# Mutating a minibinder against a gammaproteobacterial metallophosphoesterase

The target was a metallophosphoesterase family protein from Gammaproteobacteria, possibly a single domain of it.

Target sequence: MAHSNSNSNNKQLNTIAAISDIHSNVFALEAVLTDIKQRDIDQIVNLGDILYGPIAPKDTYALLMAQQNDIITIRGNQDRQIYEATTAEIGNSATMAFIIEDLPKAAVKWLQNLPFDCHLSEDVYLCHGSPTDDMVYL

Starting binder sequence: RKLIIRPSSEASLMILLIRRNGDSYDVYYVDKNGKEHKIPDSKLKKAKDATIVDLTPKDLKKN

Predicted starting complex, target first:
């Protein structure tokens, strides 16, 4: 009986492809995803800082949504900056103003609902920035 | 053994591949030409009961 990874991604992961810091660069993201798909990858993980950037926030969001079932995503610091942006911050930053104007409301909601971390398996932990307080005890 | 995967503070978009090897993991970065380069175990950060993989360590940016 041949085993496939279609239903067992949660149980055993032999090869993980990790990316981060897309920063709205849909062109780099397309290249990276195309490369990953040529390899034998069990799970793609995206470690955050996804849509804050001057290139193409909406198109980056759309590309990620087209593949959302294949990618586990956690949020980064700049993702939080988008959904926590105040009117003053939007008015004082041309980049932030562009991002807020370009993104659909669904994208901002998506960022807000991303987890801060992920226990991908018993022995693999994903985070953005410093580990949790438990890891500081090391 | 635990593996912690996280970006660095000056990260740029690149691919890390993490492959299980028995009870441990081998880590590779993919260069701009698509070639895999194994990161030596000595360059991975170690903590008590964990290995830490930074997606864009500064020494990997020299390529």
């Amino acid at each position: 009986m041949a085993h496939s990874n279609s239903n067992s991604n949660n149980k055993q992961l032999n090869t993980i492809a990790a990316i981060s810091d897309i920063h709205s660069n849909v062109f780099a993201l397309e290249a990276v995803l195309t490369d990953i798909k040529q390899r034998d990858i069990d799970q793609i993980v995206n470690l955050g800082d996804i849509l804050y950037g001057p290139i193409a926030p909406k198109d980056t969001y759309a590309l990620l949504m087209a593949q959302q079932n294949d990618i586990i995503t956690i949020r980064g610091n700049q993702d939080r900056q988008i959904y926590e942006a105040t009117t003053a911050e939007i008015g004082n930053s041309a980049t932030m103003a562009f991002i807020i104007e370009d993104l659909p409301k669904a994208a901002v909601k998506w960022l807000q609902n991303l987890p801060f971390d992920c226990h991908l398996s018993e022995d693999v932990y994903l985070c953005h920035g410093s580990p949790t307080d438990d890891m500081v005890y090391l | 053994r635990k593996l912690i995967i996280r970006p660095s503070s000056e990260a740029s978009l690149m691919i890390l591949l993490i492959r299980r090897n028995g009870d441990s993991y081998d880590v590779y970065y993919v260069d701009k030409n698509g070639k895999e380069h194994k990161i030596p175990d000595s360059k991975l950060k170690k903590a008590k009961d964990a290995t830490i993989v930074d997606l864009t360590p500064k020494d990997l940016k020299k390529n």

All structures and effects on binding described here were predicted by computer, and none was measured in an experiment.

## The binder's second strand and the interface margins

The first variant, A47M, was predicted to leave binding essentially unchanged. Ala47, in the binder's fifth strand, had only grazed the target's Leu138, whereas the longer methionine rested against the target's Met135. This new hydrophobic contact brought no evident benefit, and the starting sequence remained the working design.

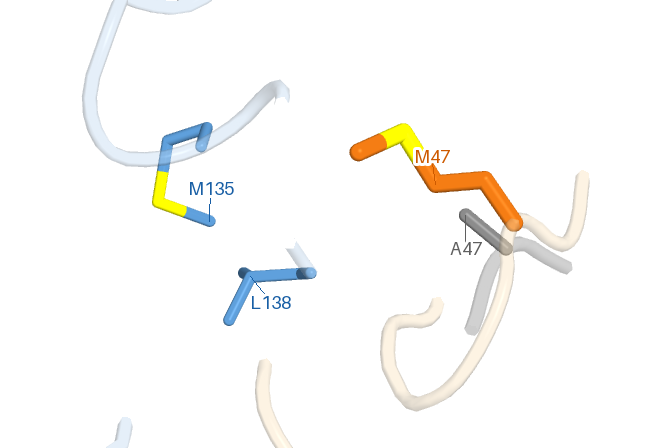
A47M near the target's Met135 and Leu138, with the old side chain in gray, the new one in orange and target residues in blue. Throughout, dashed lines are the polar contacts of just the one model drawn; a bond that most other predictions lack is treated as absent in the text.

With I18Q, the modelled interaction stayed about as strong, and the mutation was not kept. Residue 18, in the binder's second strand, made a backbone hydrogen bond to the target's Ile16 as either isoleucine or glutamine. Nearby, the binder's Arg19 gained a hydrogen bond to the target's Thr15, while the binder's Tyr25 traded its bond to the target's Asp123 for one to the backbone of the target's Leu13. Because the link at position 18 ran through the main chain, the side chain probably mattered little.

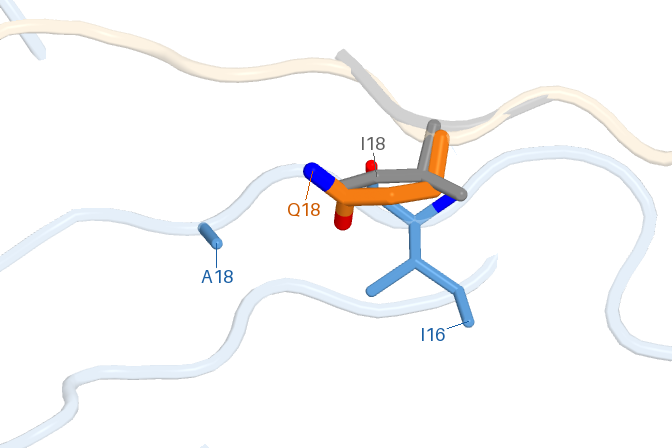
I18Q beside the target's Ile16 and Ala18.

One position earlier, L17T was predicted to be harmful, so the leucine stayed. It had lain against the target's Ala17, but threonine only brushed the target's Ile16 and Ile41. The binder's Ile15 and Val30 also lost contact with the target's Asp35 and Arg39, respectively, although the binder's Ile18 gained side-chain contact with Ile16. A short, polar residue likely filled this largely hydrophobic space less well.

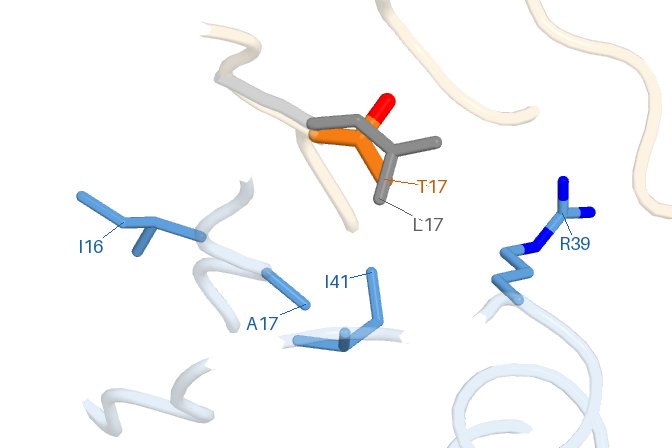
L17T among the target's Ile16, Ala17, Arg39 and Ile41.

M14F was predicted to be harmless but no help, and it was set aside. In this binder loop, methionine and phenylalanine alike made only glancing contact with the target's Ala18 and Ile19. The aromatic ring apparently had no surface close enough to settle against.

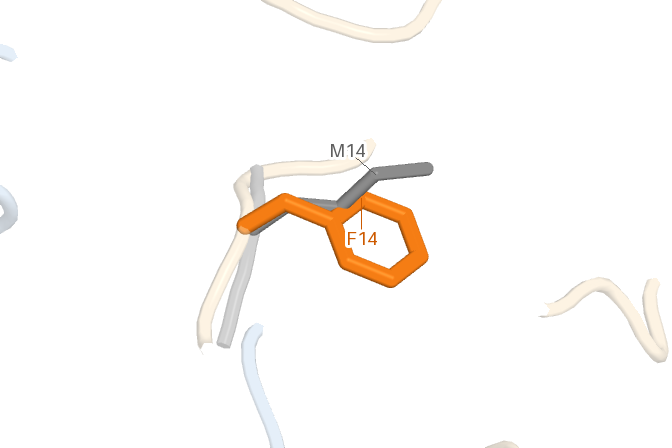
M14F, with no target residue near enough to be drawn.

## The first strand and a binder loop

P7A was predicted to strengthen binding. Pro7, in the binder's first strand, had touched the target's Ser20, Leu47 and His128. Alanine gave up Ser20, kept the other two, and formed backbone hydrogen bonds with the target's Cys127 and Gly129. Proline has no amide hydrogen to donate, and its ring restricts the backbone, so replacing it plausibly let the strand pair further along the target. This variant became the working design.

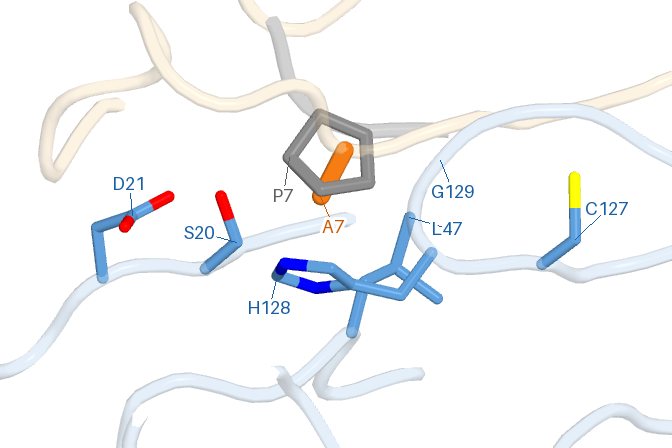
P7A with the target's Ser20, Asp21, Leu47, Cys127, His128 and Gly129.

Adding D49G made no appreciable difference to the modelled interaction. Neither aspartate nor glycine at this binder loop position kept a lasting contact with the target, which probably explains why the charge was dispensable. The working design retained Asp49.

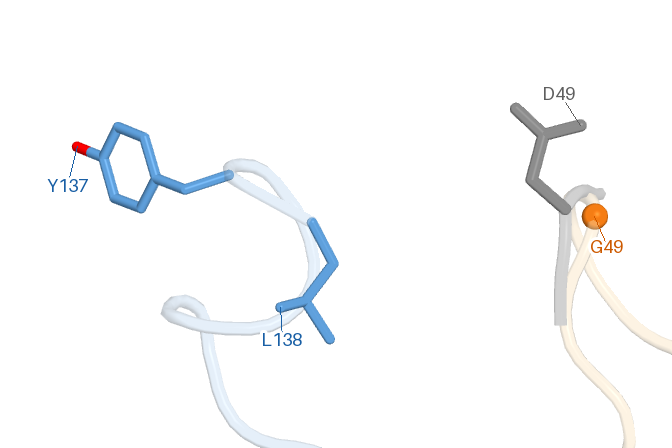
D49G near the target's Tyr137 and Leu138.

The modelled interaction got weaker with I5G, which was discarded. Ile5, in the first strand, had nestled against the target's Leu47, Val124 and Leu126 while its backbone bonded to Tyr125 and Cys127. Glycine preserved only the bond to Cys127. The binder also moved on the target, with its Arg6 and Ala7 losing their links to Cys127 and its Leu55 leaving the target's Ala18. Isoleucine favors a strand conformation and buries hydrophobic surface, and the small, flexible glycine likely sacrificed both advantages.

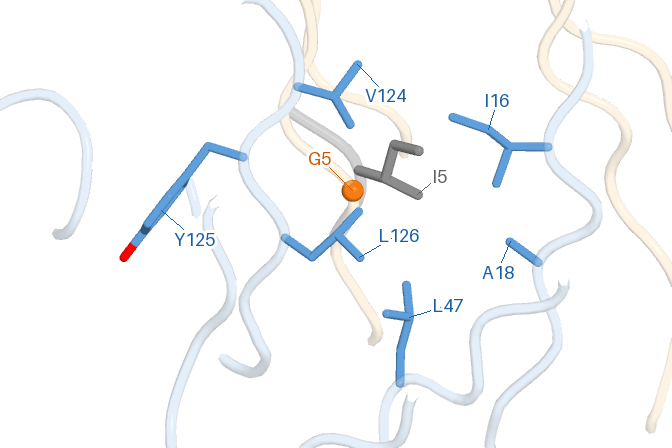
I5G with the target's Ile16, Ala18, Leu47, Val124, Tyr125 and Leu126.

## Charged and polar residues at the interface

R19K was predicted to be neutral and was not carried forward. Arg19, in the binder's second strand, had leaned on the target's Thr15, while lysine only skimmed Asn14 and Thr15. Both side chains are long and positively charged, and the closer contact made by arginine seemed to contribute little.

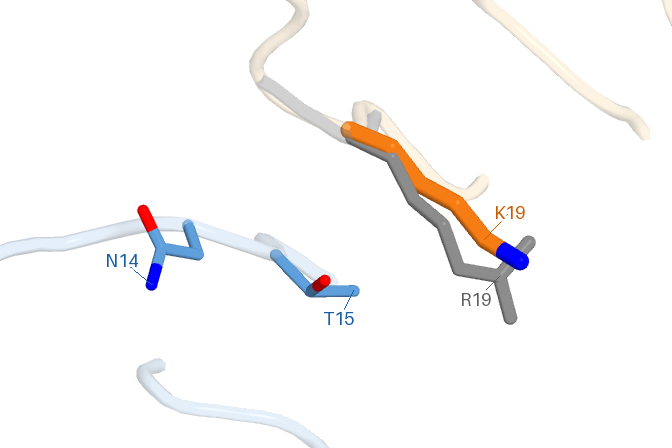
R19K beside the target's Asn14 and Thr15.

Predicted binding also held steady with S12E. Serine and glutamate in this binder loop each made only slight contact with the target's Ser20 and Asp21. A negative charge near an aspartate might have been repelled, but the loose contact probably spared it a penalty. Ser12 stayed in place.

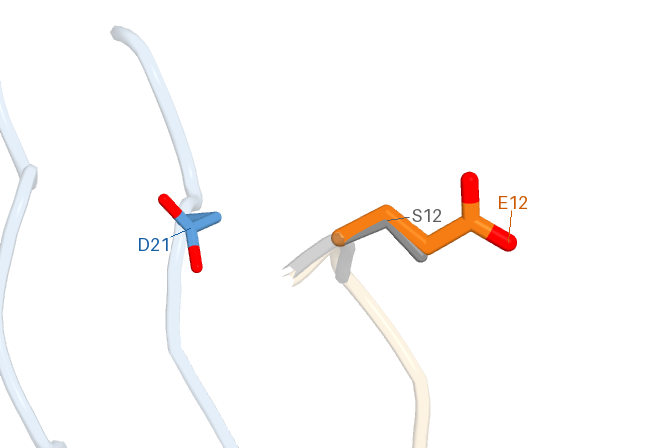
S12E near the target's Asp21.

At the binder's N-terminus, R1H left the modelled interaction much as it was, and it was not adopted. Arginine had been at the very edge of contact with the target's Asp123, and so was histidine. With no salt bridge to lose, giving up most of the positive charge apparently cost little.

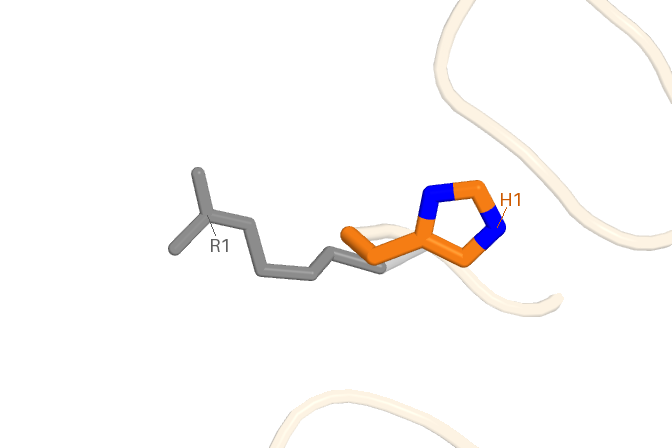
R1H, with no target residue within drawing range.

## The binder loop facing the target's Ala28 and Val32

L13R was predicted to weaken binding. The binder's Leu13 had fitted against the target's Ile22, in a loop, and Ala28 and Val32, in a helix. Arginine held no stable contact with the target. Elsewhere, the binder's Ile5 gained contact with the target's Ile16, but its Leu17 lost a contact with the target's Arg39 that the working design had. The nonpolar patch probably offered nothing to compensate for burying a charge, and the mutation was dropped.

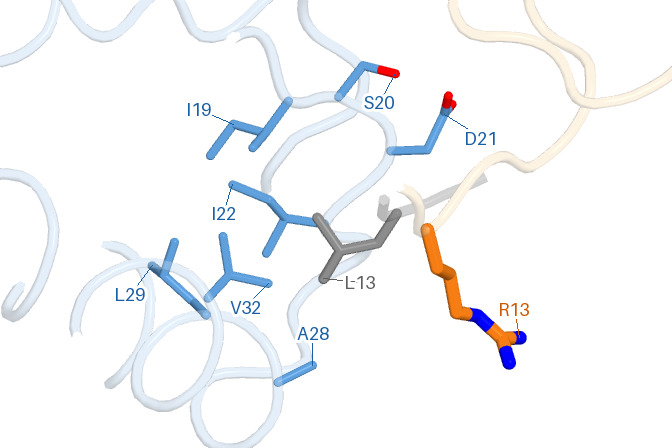
L13R with the target's Ile19, Ser20, Asp21, Ile22, Ala28, Leu29 and Val32.

L13Q, at the same position, was also predicted to be harmful. Of leucine's three partners on the target, glutamine reached only Ala28, and the binder's Leu17 again parted from the target's Arg39. Since glutamine is uncharged, the result suggested that the patch disfavored polar side chains more generally. The working design kept its leucine.

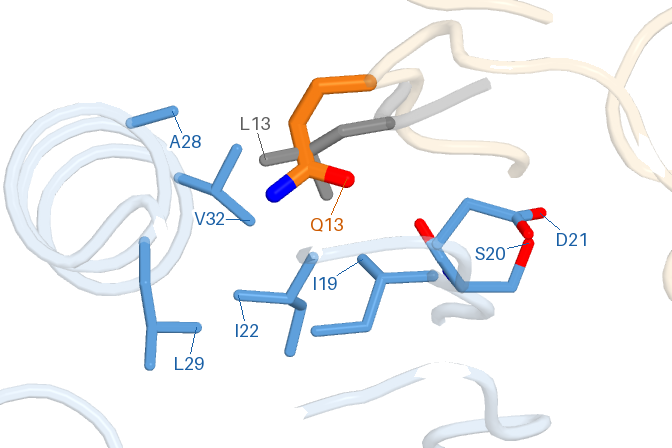
L13Q with the target's Ile19, Ser20, Asp21, Ile22, Ala28, Leu29 and Val32.

## The start of the first strand and the sixth strand

L3K made the modelled interaction weaker and was not retained. The binder's Leu3 had formed backbone hydrogen bonds with the target's Asp123 and Tyr125, with its side chain against Val124. Lysine kept the bonds, lost the Val124 contact and made no salt bridge with Asp123. Farther away, the binder's Leu17 separated from the target's Arg39, and its Leu55 from Ile19 and Ser20. A charged residue here may have unsettled the wider interface.

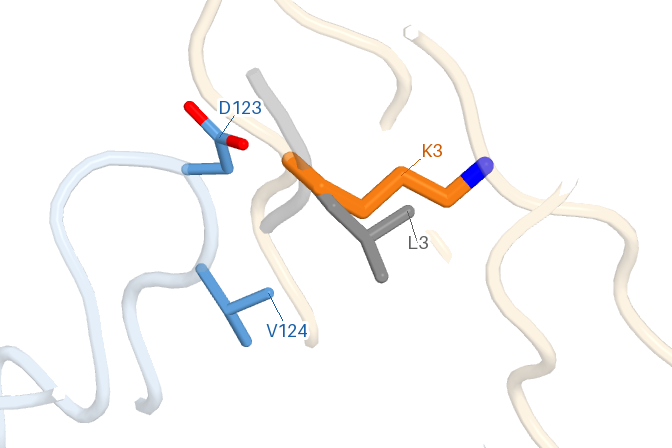
L3K beside the target's Asp123 and Val124.

A50S had no clear effect on predicted binding, so Ala50 remained. This residue, in the binder's sixth strand, had no persistent contact with the target before or after the mutation. The added hydroxyl presumably found no partner across the interface.

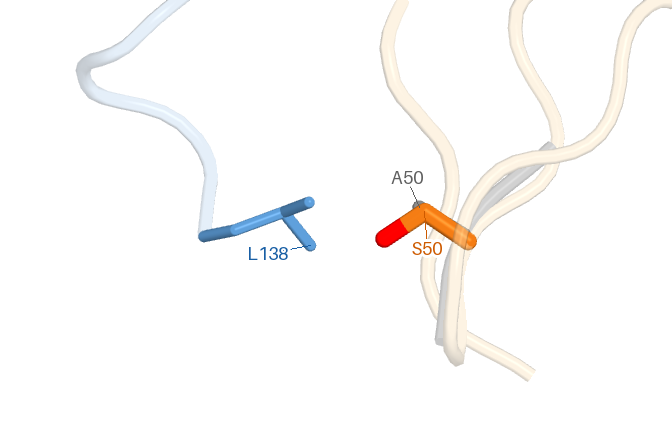
A50S near the target's Leu138.

L3W was predicted to be helpful, and it joined P7A in the working design. Tryptophan maintained the backbone bonds to the target's Asp123 and Tyr125. Like lysine, however, it lost the close contact with Val124, and the binder's Ile5 also slipped off the target's Leu47. The contacts therefore did not explain the gain, and loss of the Val124 contact alone could not account for lysine's result. One possibility was that an uncharged, largely hydrophobic residue suited this stretch of strand better than a charged one.

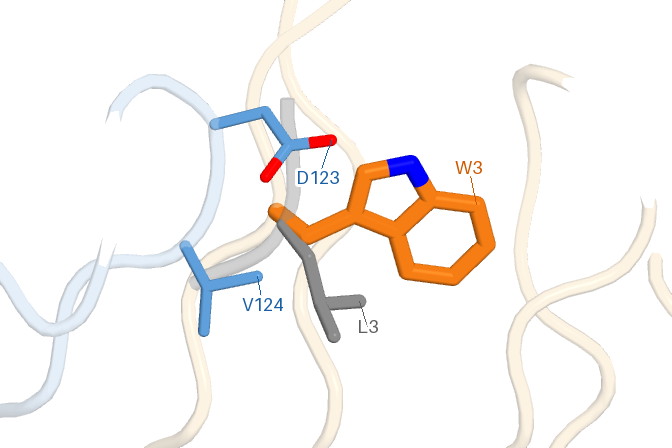
L3W beside the target's Asp123 and Val124.

## Binder residues along the target's Ile16 to Ile22 segment

Tried again with Trp3 present, L13Q was predicted to weaken binding and was passed over. This time the binder's glutamine formed a hydrogen bond to the backbone of the target's Asp21, but lost all of leucine's contacts with Ile22, Ala28 and Val32. The polar bond apparently could not make up for leaving the hydrophobic patch uncovered.

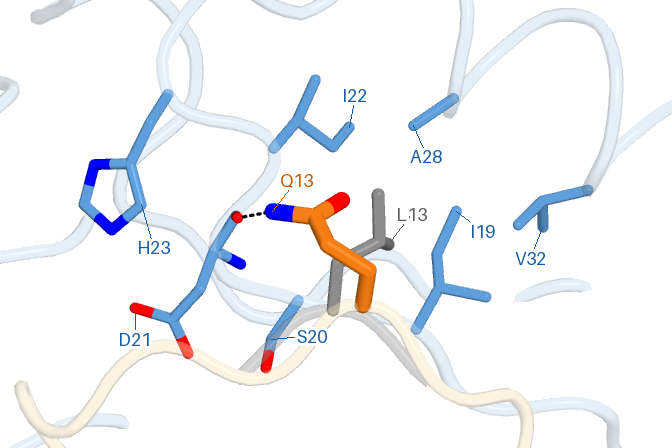
L13Q with the target's Ile19, Ser20, Asp21, Ile22, His23, Ala28 and Val32.

L55M was predicted to be harmless, though it offered no gain and was left out. Leu55, in a binder loop, had covered the target's Ala18, Ile19, Ser20 and Leu47. Methionine kept all but Ser20, and the binder's Ile5 regained the target's Leu47. Two hydrophobic side chains of similar size seemed able to do much the same job.

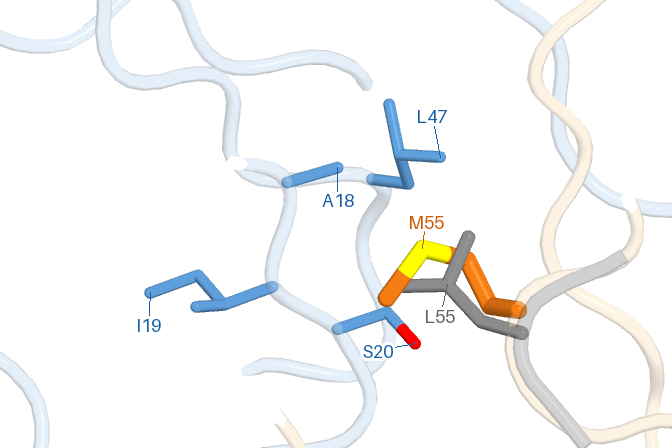
L55M against the target's Ala18, Ile19, Ser20 and Leu47.

With I18F, the modelled interaction got neither stronger nor weaker. Phenylalanine kept the backbone bond to the target's Ile16 and added side-chain contact with it. The binder's Trp3 and Ile5 also reached the target's Val124 and Leu47, respectively, and the binder's Tyr25 bonded to the backbone of the target's Leu13. These extra contacts yielded no predicted advantage, so Ile18 stayed. As with glutamine, the result suggested that this position worked mainly through its backbone.

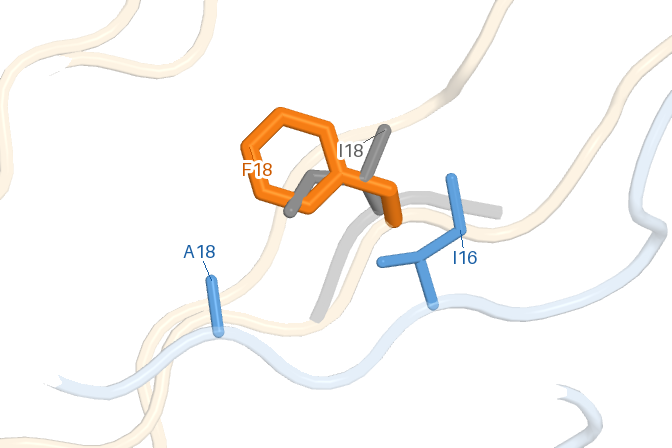
I18F beside the target's Ile16 and Ala18.

## What this target wants from a binder

The best design overall carried P7A/L3W. It was predicted to bind more strongly than the starting sequence, and its interface was modelled with confidence.

Final binder sequence: RKWIIRASSEASLMILLIRRNGDSYDVYYVDKNGKEHKIPDSKLKKAKDATIVDLTPKDLKKN

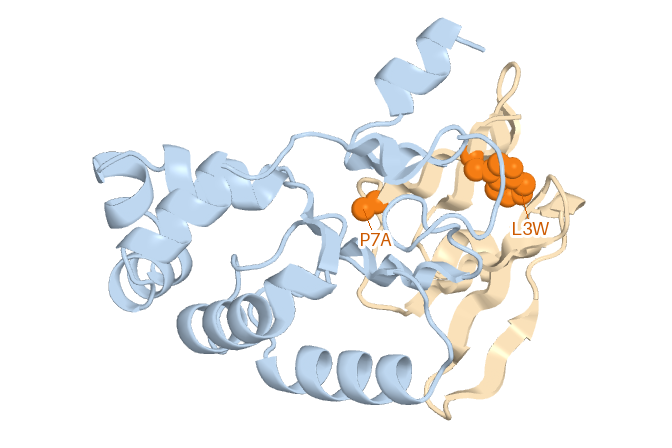
The whole final complex, with the target in pale blue, the binder in pale orange and the side chains that differ from the start as orange spheres.

The predictions favored a binder that paired its strands with two segments of the target. Binder residues 3, 5 and 7 made backbone hydrogen bonds along the target's Asp123 to Gly129, and residues 16, 18 and 20 did so along Asn14 to Ala18. In the first strand, the preferred side chains were tryptophan at position 3, hydrophobic isoleucine at 5, and alanine, with its free backbone amide, at 7.

They also favored hydrophobic cover: leucine at binder position 13 for the target's Ile22, Ala28 and Val32, leucine at 17 for Ala17, and leucine or methionine at 55 for Ala18, Ile19 and Leu47. The binder's Ile15 lay against the target helix, and its Arg20 and Glu36 formed salt bridges with the target's Asp123 and Arg39, respectively, but none of these was mutated, so their importance remained untested.

The choices to avoid, according to the predictions, were lysine at binder position 3, glycine at 5, proline at 7, and polar or charged replacements for the leucines at 13 and 17. Mutations at positions 1, 12, 14, 18, 19, 47, 49 and 50 made little difference, even when they added contacts.